Reading side-chain swaps in a nanobody against a rhodanese domain

The target is a bacterial rhodanese domain-containing protein, possibly just one domain of it. Its site combines helical surface with neighbouring strands and loops.

Target sequence: MIKTAGELIAEAQTQINCVDLVSAKTLYENAENPVIIDVREAKNAEKSKLKDSINISRGLIEMKIAKHCPDSETLILTHCGGGGRASLAALTLQKMGYTNVHAITATFDDIKNAFG

Starting nanobody (VHH): QVQLVESGGGLVQPGGSLRLSCAASGFTLSNYLMIWVRQAPGKGPEWIAYIYKTTAKPRDDSTKGRFTISRDNAKNTLYLQMTSLKPEDTALYYCARVGGTKEPYAYRGPGTQVTVSS

The predicted pose of the binder on its target:
Amino acid sequence: MIKTAGELIAEAQTQINCVDLVSAKTLYENAENPVIIDVREAKNAEKSKLKDSINISRGLIEMKIAKHCPDSETLILTHCGGGGRASLAALTLQKMGYTNVHAITATFDDIKNAFG
Amino acid sequence: QVQLVESGGGLVQPGGSLRLSCAASGFTLSNYLMIWVRQAPGKGPEWIAYIYKTTAKPRDDSTKGRFTISRDNAKNTLYLQMTSLKPEDTALYYCARVGGTKEPYAYRGPGTQVTVSS
């Protein structure tokens, strides 16, 4: 039996901190050095991205995140197009030892409107 | 109906300790981003600590190591443990629920006064 992407994402979401737009924006605005990681593929970020976000494709998170977030307590908000890849990335970051990771489960369009 | 009621404030000498409580009703505390905010006379509100799921963090360095946020899910109650209190900690302290609506601070309590003075 092969687990679906939806099943894997739902499992991840039981183990991580999922946040809505209001909670995400409130956390971001009140953190000293927050980081937003856009885990979409580079081509999507090249077309449209949040001004202050860092694009690291979900498949490269483990290899690239320490360069951008050397402190395990940094507030990290992950996002993608709809929250699935953001949730998987957040789980991976928690397994790596990051203690303040939240996945934004809203769509990119809604995130861009709220943060733009 | 959503309700938040703070208690545990009072007059305390510098160096003292207080434990503030925030009793919640009408919703489950652990499902929301919960914060402690303080407001001193003549100043704007200052977000001092938050808790969401398993993450609990003080907001700034001036309270780091002195203030601890926690919750008791069985009692649906949020706590702020304050130690090594200073006169500049004098303020009205209230808790708030964030998220679940478009207004970030739609639900807050009336607050409990903390006064640190000799």

Every structure and outcome here is a computed prediction, with no assay behind it. Numbering is sequential along each chain and follows no antibody scheme.

At the start, the binder's CDR2 loop lies against target Asn17, Cys18, Asn100 and His102, with a salt bridge to target Glu73. Binder Leu33 in CDR1, Trp47 in the framework and Val98 in CDR3 cover the target helix bearing Ser23, Thr26, Leu27 and Asn30. Each candidate makes one or more swaps in the binder and is compared with the baseline, the best design so far.

1. Q: Does the Thr54Val variant hold on to the target more tightly? A: Seemingly yes; its predicted grip is far stronger. In CDR2, Thr54 only grazes target Asn17, whereas Val54 and its neighbour Lys53 both hydrogen-bond to it through their backbones, although some packing by binder Leu33 and Lys53 is lost. Replacing a hydroxyl with a methyl may help the loop settle against the target strand. Val54 enters the baseline.

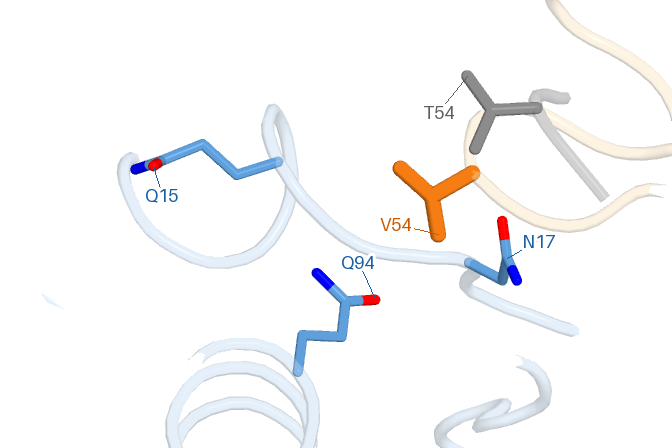
Thr54Val near target Gln15, Asn17 and Gln94, with the old side chain gray, the new one orange and target residues blue. Each close-up shows one of several predicted models, with close polar atoms joined by dashes; the description keeps to bonds found in a majority of the models.

2. Q: Does Lys57Arg cost us anything in binding? A: Yes, predicted binding weakens. This CDR2 position keeps its salt bridge to target Glu73 and adds packing against Glu73 and Asn100, but binder Lys53 loses its backbone bond to target Asn17. The bulkier arginine may nudge the loop out of position.

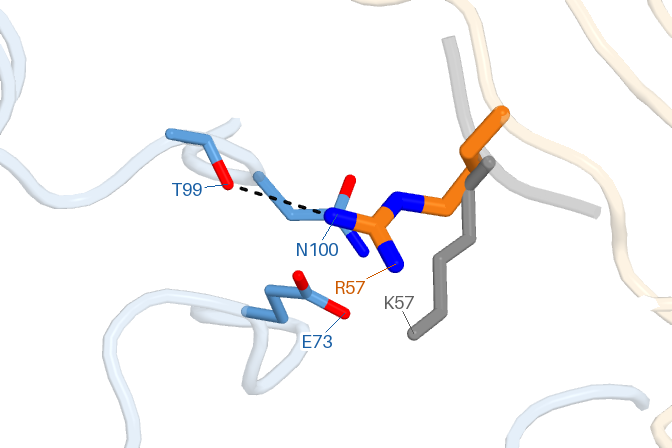
Lys57Arg beside target Glu73, Thr99 and Asn100.

3. Q: Does Tyr50Lys lose or gain affinity relative to the baseline? A: It loses a great deal of predicted affinity. Tyr50 in CDR2 rests against target Leu27 and hydrogen-bonds to target Asn100. The variant cannot be placed reliably, so its contacts are unknown, but a flexible, charged chain is probably a poor substitute for a ring that offers both packing and a hydroxyl.

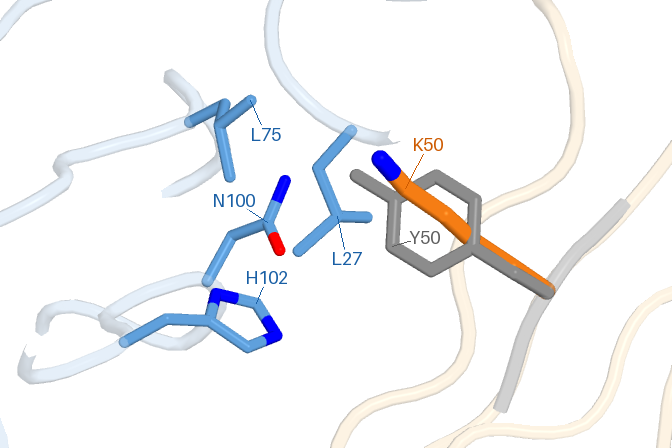
Tyr50Lys laid onto the baseline pose, with target Leu27, Leu75, Asn100 and His102.

4. Q: Does Thr101Asn give a tighter hold? A: Seemingly not; the modelled grip loosens. Either residue at this CDR3 position merely brushes target Val22, so local contacts do not explain the result. Farther away, binder Leu33 regains packing on target Ser23, while binder Lys53 loses its backbone bond to target Asn17.

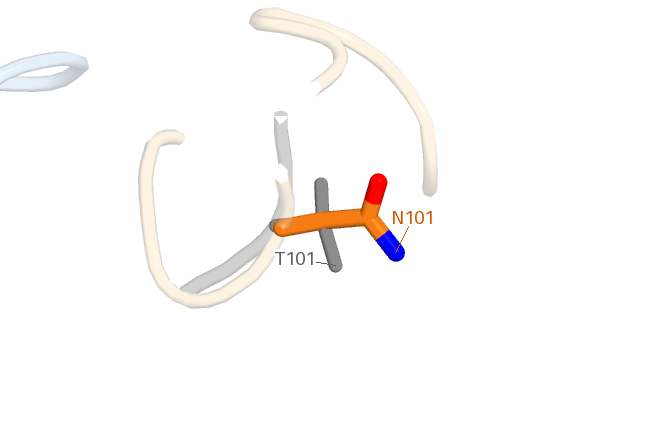
Thr101Asn, with no target residue close enough to draw.

5. Q: Is there a binding cost to Tyr50Ala? A: Yes, a large predicted one. Alanine removes the CDR2 ring and hydroxyl that meet target Leu27 and Asn100, and no dependable pose emerges. Since both lysine and alanine fare badly, the likely problem is the missing tyrosine.

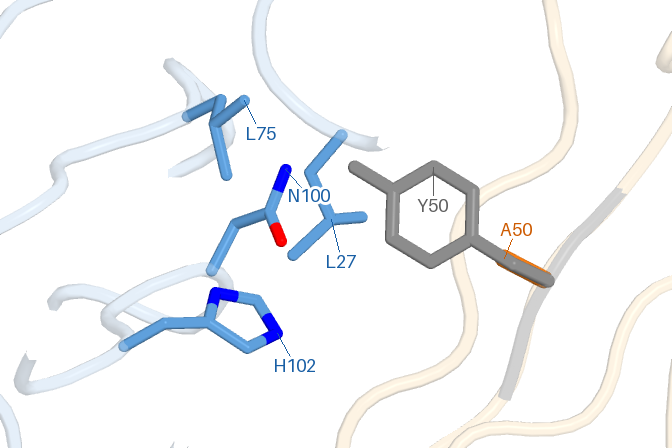
Tyr50Ala laid onto the baseline pose, near target Leu27, Leu75, Asn100 and His102.

6. Q: Does affinity rise or fall with Val54Leu? A: Predicted affinity falls. Leucine keeps the backbone bond to target Asn17 and adds contact with target Ile16, yet binder Lys53 again loses its own bond to Asn17. Compact valine may fit this part of CDR2 better, even though leucine reaches more surface.

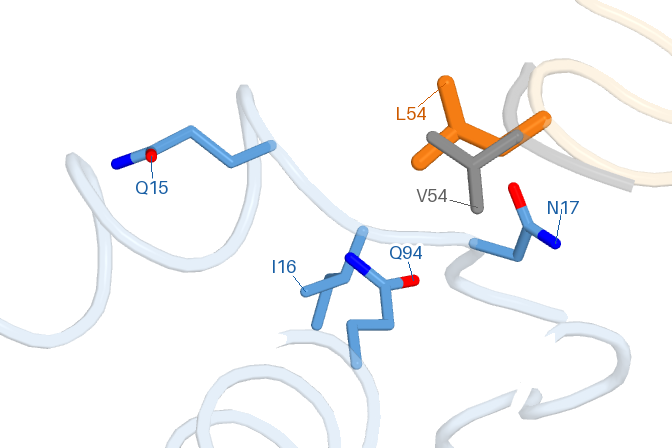
Val54Leu among target Gln15, Ile16, Asn17 and Gln94.

7. Q: Does the Tyr52Leu variant grip the target more firmly? A: Seemingly yes, by a wide computed margin. Tyr52 in CDR2 covers target Asn17, Cys18 and Val19 and hydrogen-bonds to the Cys18 backbone; leucine keeps only the Asn17 packing. However, binder Leu33 now meets target Ser23, and binder Lys57 reaches target Thr99 and Asn100. An unfavorable approach between binder Asp60 and target Glu73, both negative, also disappears. The smaller side chain may let the whole face seat better. Leu52 joins Val54 in the baseline.

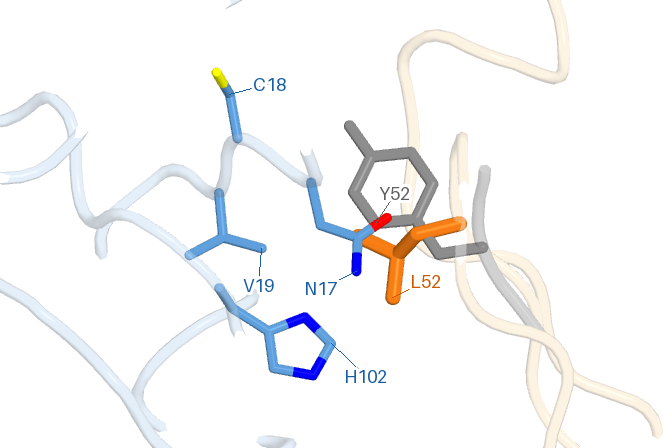
Tyr52Leu beside target Asn17, Cys18, Val19 and His102.

8. Q: Does Lys57Asn cost us any binding? A: Yes, predicted binding drops sharply. Lysine makes a salt bridge to target Glu73, a hydrogen bond to Thr99 and packing against Asn100. Asparagine makes no lasting contact, presumably because it is too short and lacks the charge.

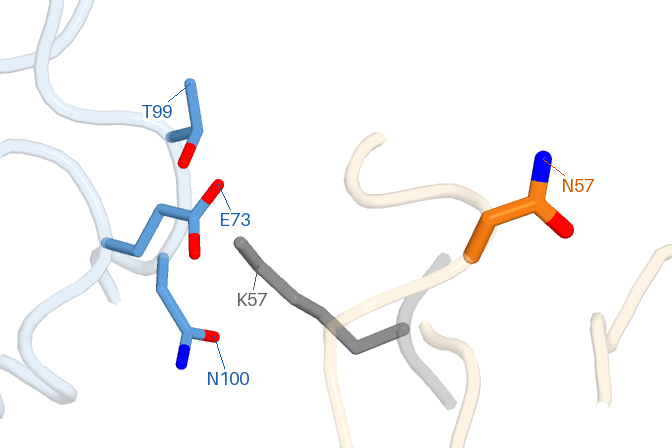
Lys57Asn with target Glu73, Thr99 and Asn100.

9. Q: On this baseline, does Lys57Arg lose or gain affinity? A: Neither; predicted affinity is about the same. Arginine retains the contacts with target Glu73 and Asn100 but drops the Thr99 bond, while binder Pro104 gains packing on target Val22. The same swap hurts in candidate 2, so its effect appears to depend on the residue at binder position 52. Lys57 stays.

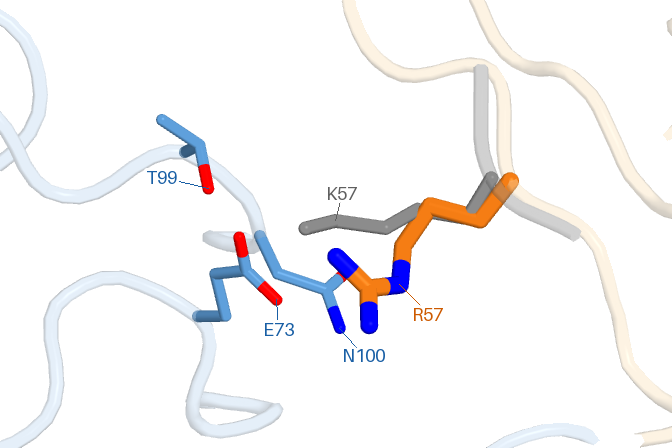
Lys57Arg near target Glu73, Thr99 and Asn100.

10. Q: Does Gly99Gln tighten the hold on the target? A: Seemingly not; the predicted grip is far looser. Gly99 in CDR3 skims target Asp20, Val22 and Ser23. Glutamine skims only Val22, and binder Val98 loses its backbone bond to target Ser23. Having no side chain may be what lets the loop lie close to the helix.

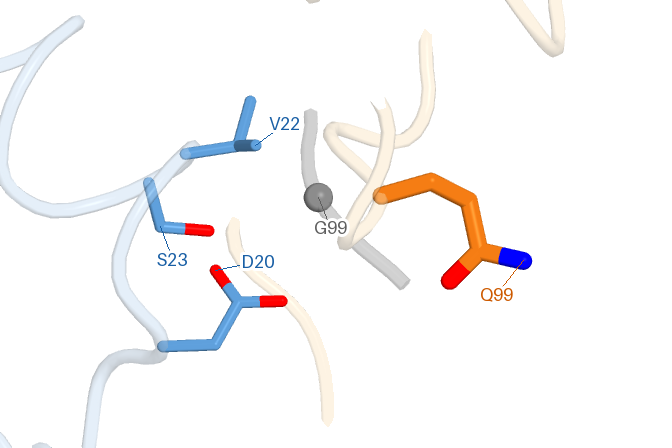
Gly99Gln beside target Asp20, Val22 and Ser23.

11. Q: Does Tyr50Met + Val98Thr + Gly99Leu + Tyr105Arg carry a binding cost? A: Yes, a heavy one is predicted. The swaps replace the CDR2 tyrosine at target Leu27 and three CDR3 residues around target Val22, Ser23 and Thr26. The resulting pose is too uncertain to read. Earlier candidates make positions 50 and 99 suspects, but no single swap can be blamed.

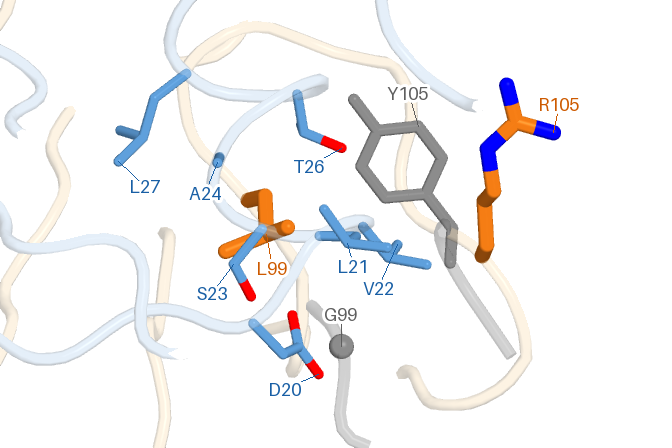
Gly99Leu + Tyr105Arg laid onto the baseline pose, with target residues including Asp20, Val22, Ser23 and Thr26.

12. Q: Which way does Pro104Ser move affinity? A: Neither way appreciably, according to the prediction. Both residues at this CDR3 position lightly touch target Val22 and Thr26, which suggests a tolerant edge of the interface. Binder Lys57 loses its bond to target Thr99 without evident penalty. The baseline keeps Pro104.

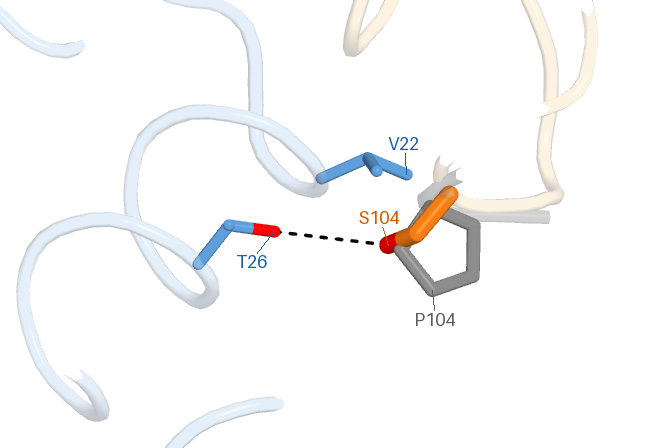
Pro104Ser near target Val22 and Thr26.

13. Q: Does Val54Thr + Thr55Val + Thr101Ser + Tyr105Phe hold on more tightly? A: Seemingly not; its computed grip loosens. In CDR2, Thr54 adds hydrogen bonds to target Asn17 and Gln94 but gives up packing on Ile16. Val55 packs against target Asn100 and His102 but lacks the hydroxyl that bonds to Asn17 and the Thr99 backbone. In CDR3, Ser101 still grazes target Val22 and Phe105 still meets target Thr26. The CDR2 exchange is a plausible cause, though this candidate does not isolate it.

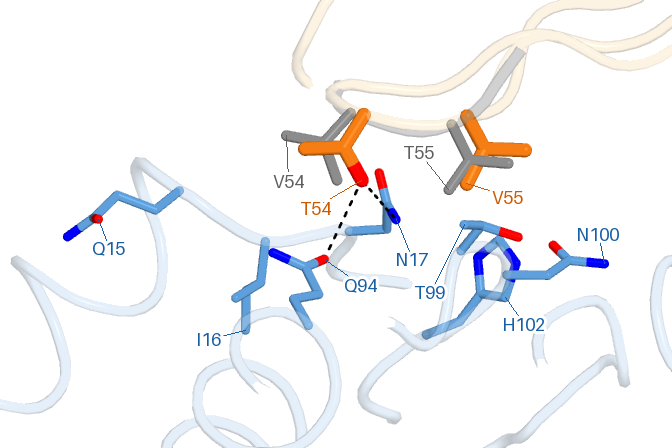
Val54Thr + Thr55Val with target residues including Ile16, Asn17, Gln94, Thr99 and Asn100.

14. Q: Do we give up any binding with Gly100Leu? A: Yes, binding is expected to weaken. Gly100 in CDR3 hydrogen-bonds through its backbone to target Asp20, whereas leucine simply leans on that residue. Nonpolar contact with a charged side chain is probably poor compensation for the bond.

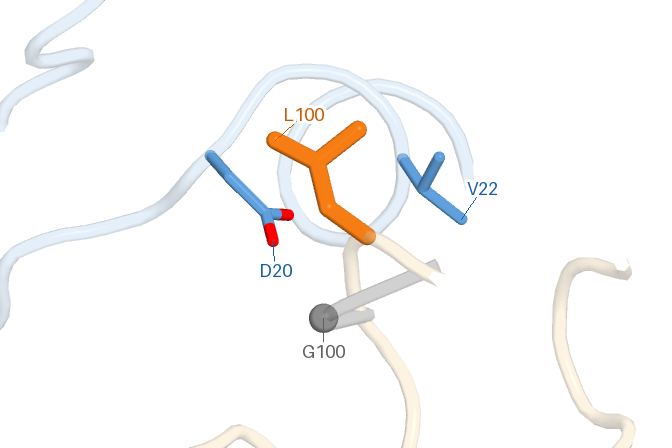
Gly100Leu beside target Asp20 and Val22.

15. Q: Does Leu52Val + Lys57Arg + Pro58Ile + Thr101Ser lose or gain affinity? A: It gains predicted affinity. In CDR2, Val52 keeps contact with target Asn17 and adds His102, while Arg57 keeps target Asn100 but loses the Glu73 salt bridge and Thr99 bond. Position 58 has no stable target contact before or after, and position 101 in CDR3 still only brushes target Val22. These contacts do not clearly explain the gain, and no swap earns the credit alone. All four enter the baseline.

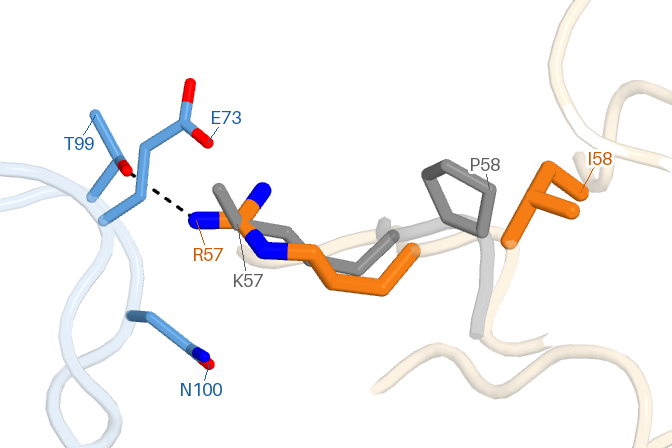
Lys57Arg + Pro58Ile near target Glu73, Thr99 and Asn100.

16. Q: Does the Leu33Asp variant take a firmer hold? A: Seemingly not; its predicted grip weakens greatly. Leu33 in CDR1 sits against target Ser23 and Leu27, and the variant has no trustworthy placement. Burying a short, charged side chain beside a target leucine is likely to be costly.

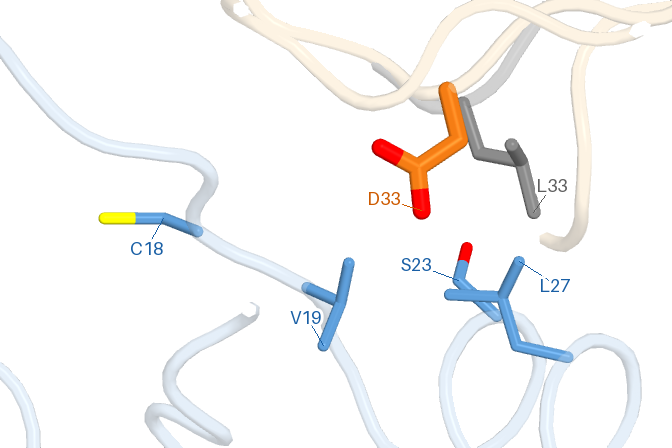
Leu33Asp laid onto the baseline pose, with target Cys18, Val19, Ser23 and Leu27.

17. Q: Does Leu33Asn + Arg59Asn + Gly99Ser + Glu103Ile cost us anything? A: Yes, much of the predicted binding is lost. In the baseline, Leu33 packs against the target helix, Arg59 in CDR2 hydrogen-bonds to target Asn30, and Gly99 and Glu103 in CDR3 graze target Val22. The variant's pose is unreliable, so its contacts are unknown. The loss fits earlier results at positions 33 and 99, but the four effects cannot be separated.

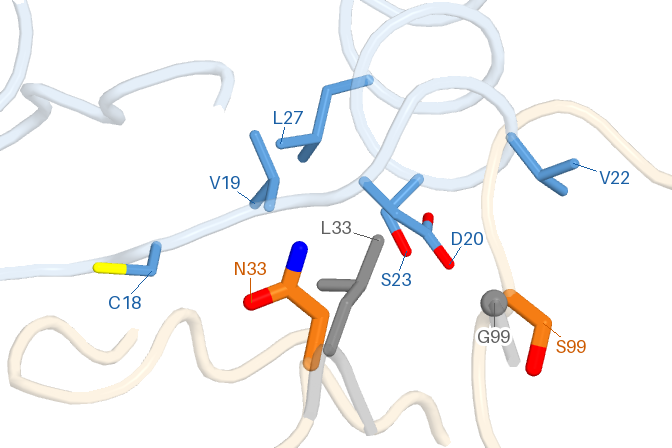
Leu33Asn + Gly99Ser laid onto the baseline pose, with target residues including Asp20, Val22, Ser23 and Leu27.

The best design overall is candidate 15, which is predicted to bind far better than the starting nanobody. Relative to the start, it carries Tyr52Val + Thr54Val + Lys57Arg + Pro58Ile + Thr101Ser.

Final sequence: QVQLVESGGGLVQPGGSLRLSCAASGFTLSNYLMIWVRQAPGKGPEWIAYIVKVTARIRDDSTKGRFTISRDNAKNTLYLQMTSLKPEDTALYYCARVGGSKEPYAYRGPGTQVTVSS

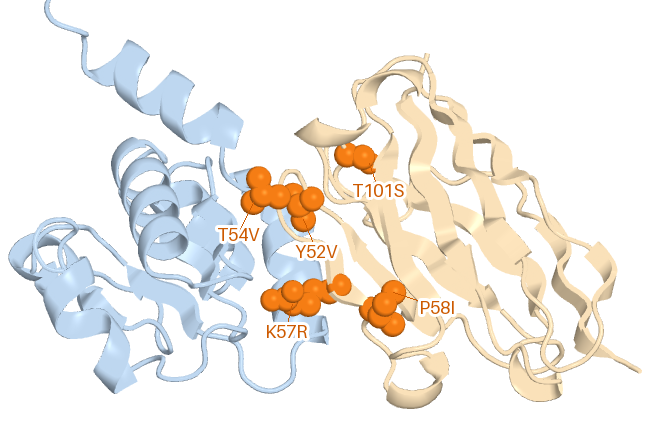
The whole final complex, with the target pale blue, the binder pale orange and side chains that differ from the start as orange spheres.

Around target Ile16 and Asn17, the predictions favor a closely seated CDR2. That means leucine or valine at binder position 52, valine at 54 and backbone hydrogen bonds from positions 53 to 55, probably helped by the Thr55 hydroxyl. At binder position 57 they favor a long lysine or arginine near target Asn100, although the final design manages without the Glu73 salt bridge.

Along the target helix, they favor the binder's nonpolar Leu33 and aromatic Tyr50 against target Leu27. Binder Trp47, Arg59 and Val98 complete this face, though none is tested alone. Glycines at binder positions 99 and 100 appear to let the CDR3 backbone bond to target Ser23 and Asp20, while position 104 accepts proline or serine.

The predictions disfavor charge at binder position 33, removal of Tyr50, a bulky tyrosine at 52, leucine at 54, a short neutral residue at 57, larger side chains at 99 or 100, and asparagine at 101. Added packing generally fails to make up for a lost backbone hydrogen bond.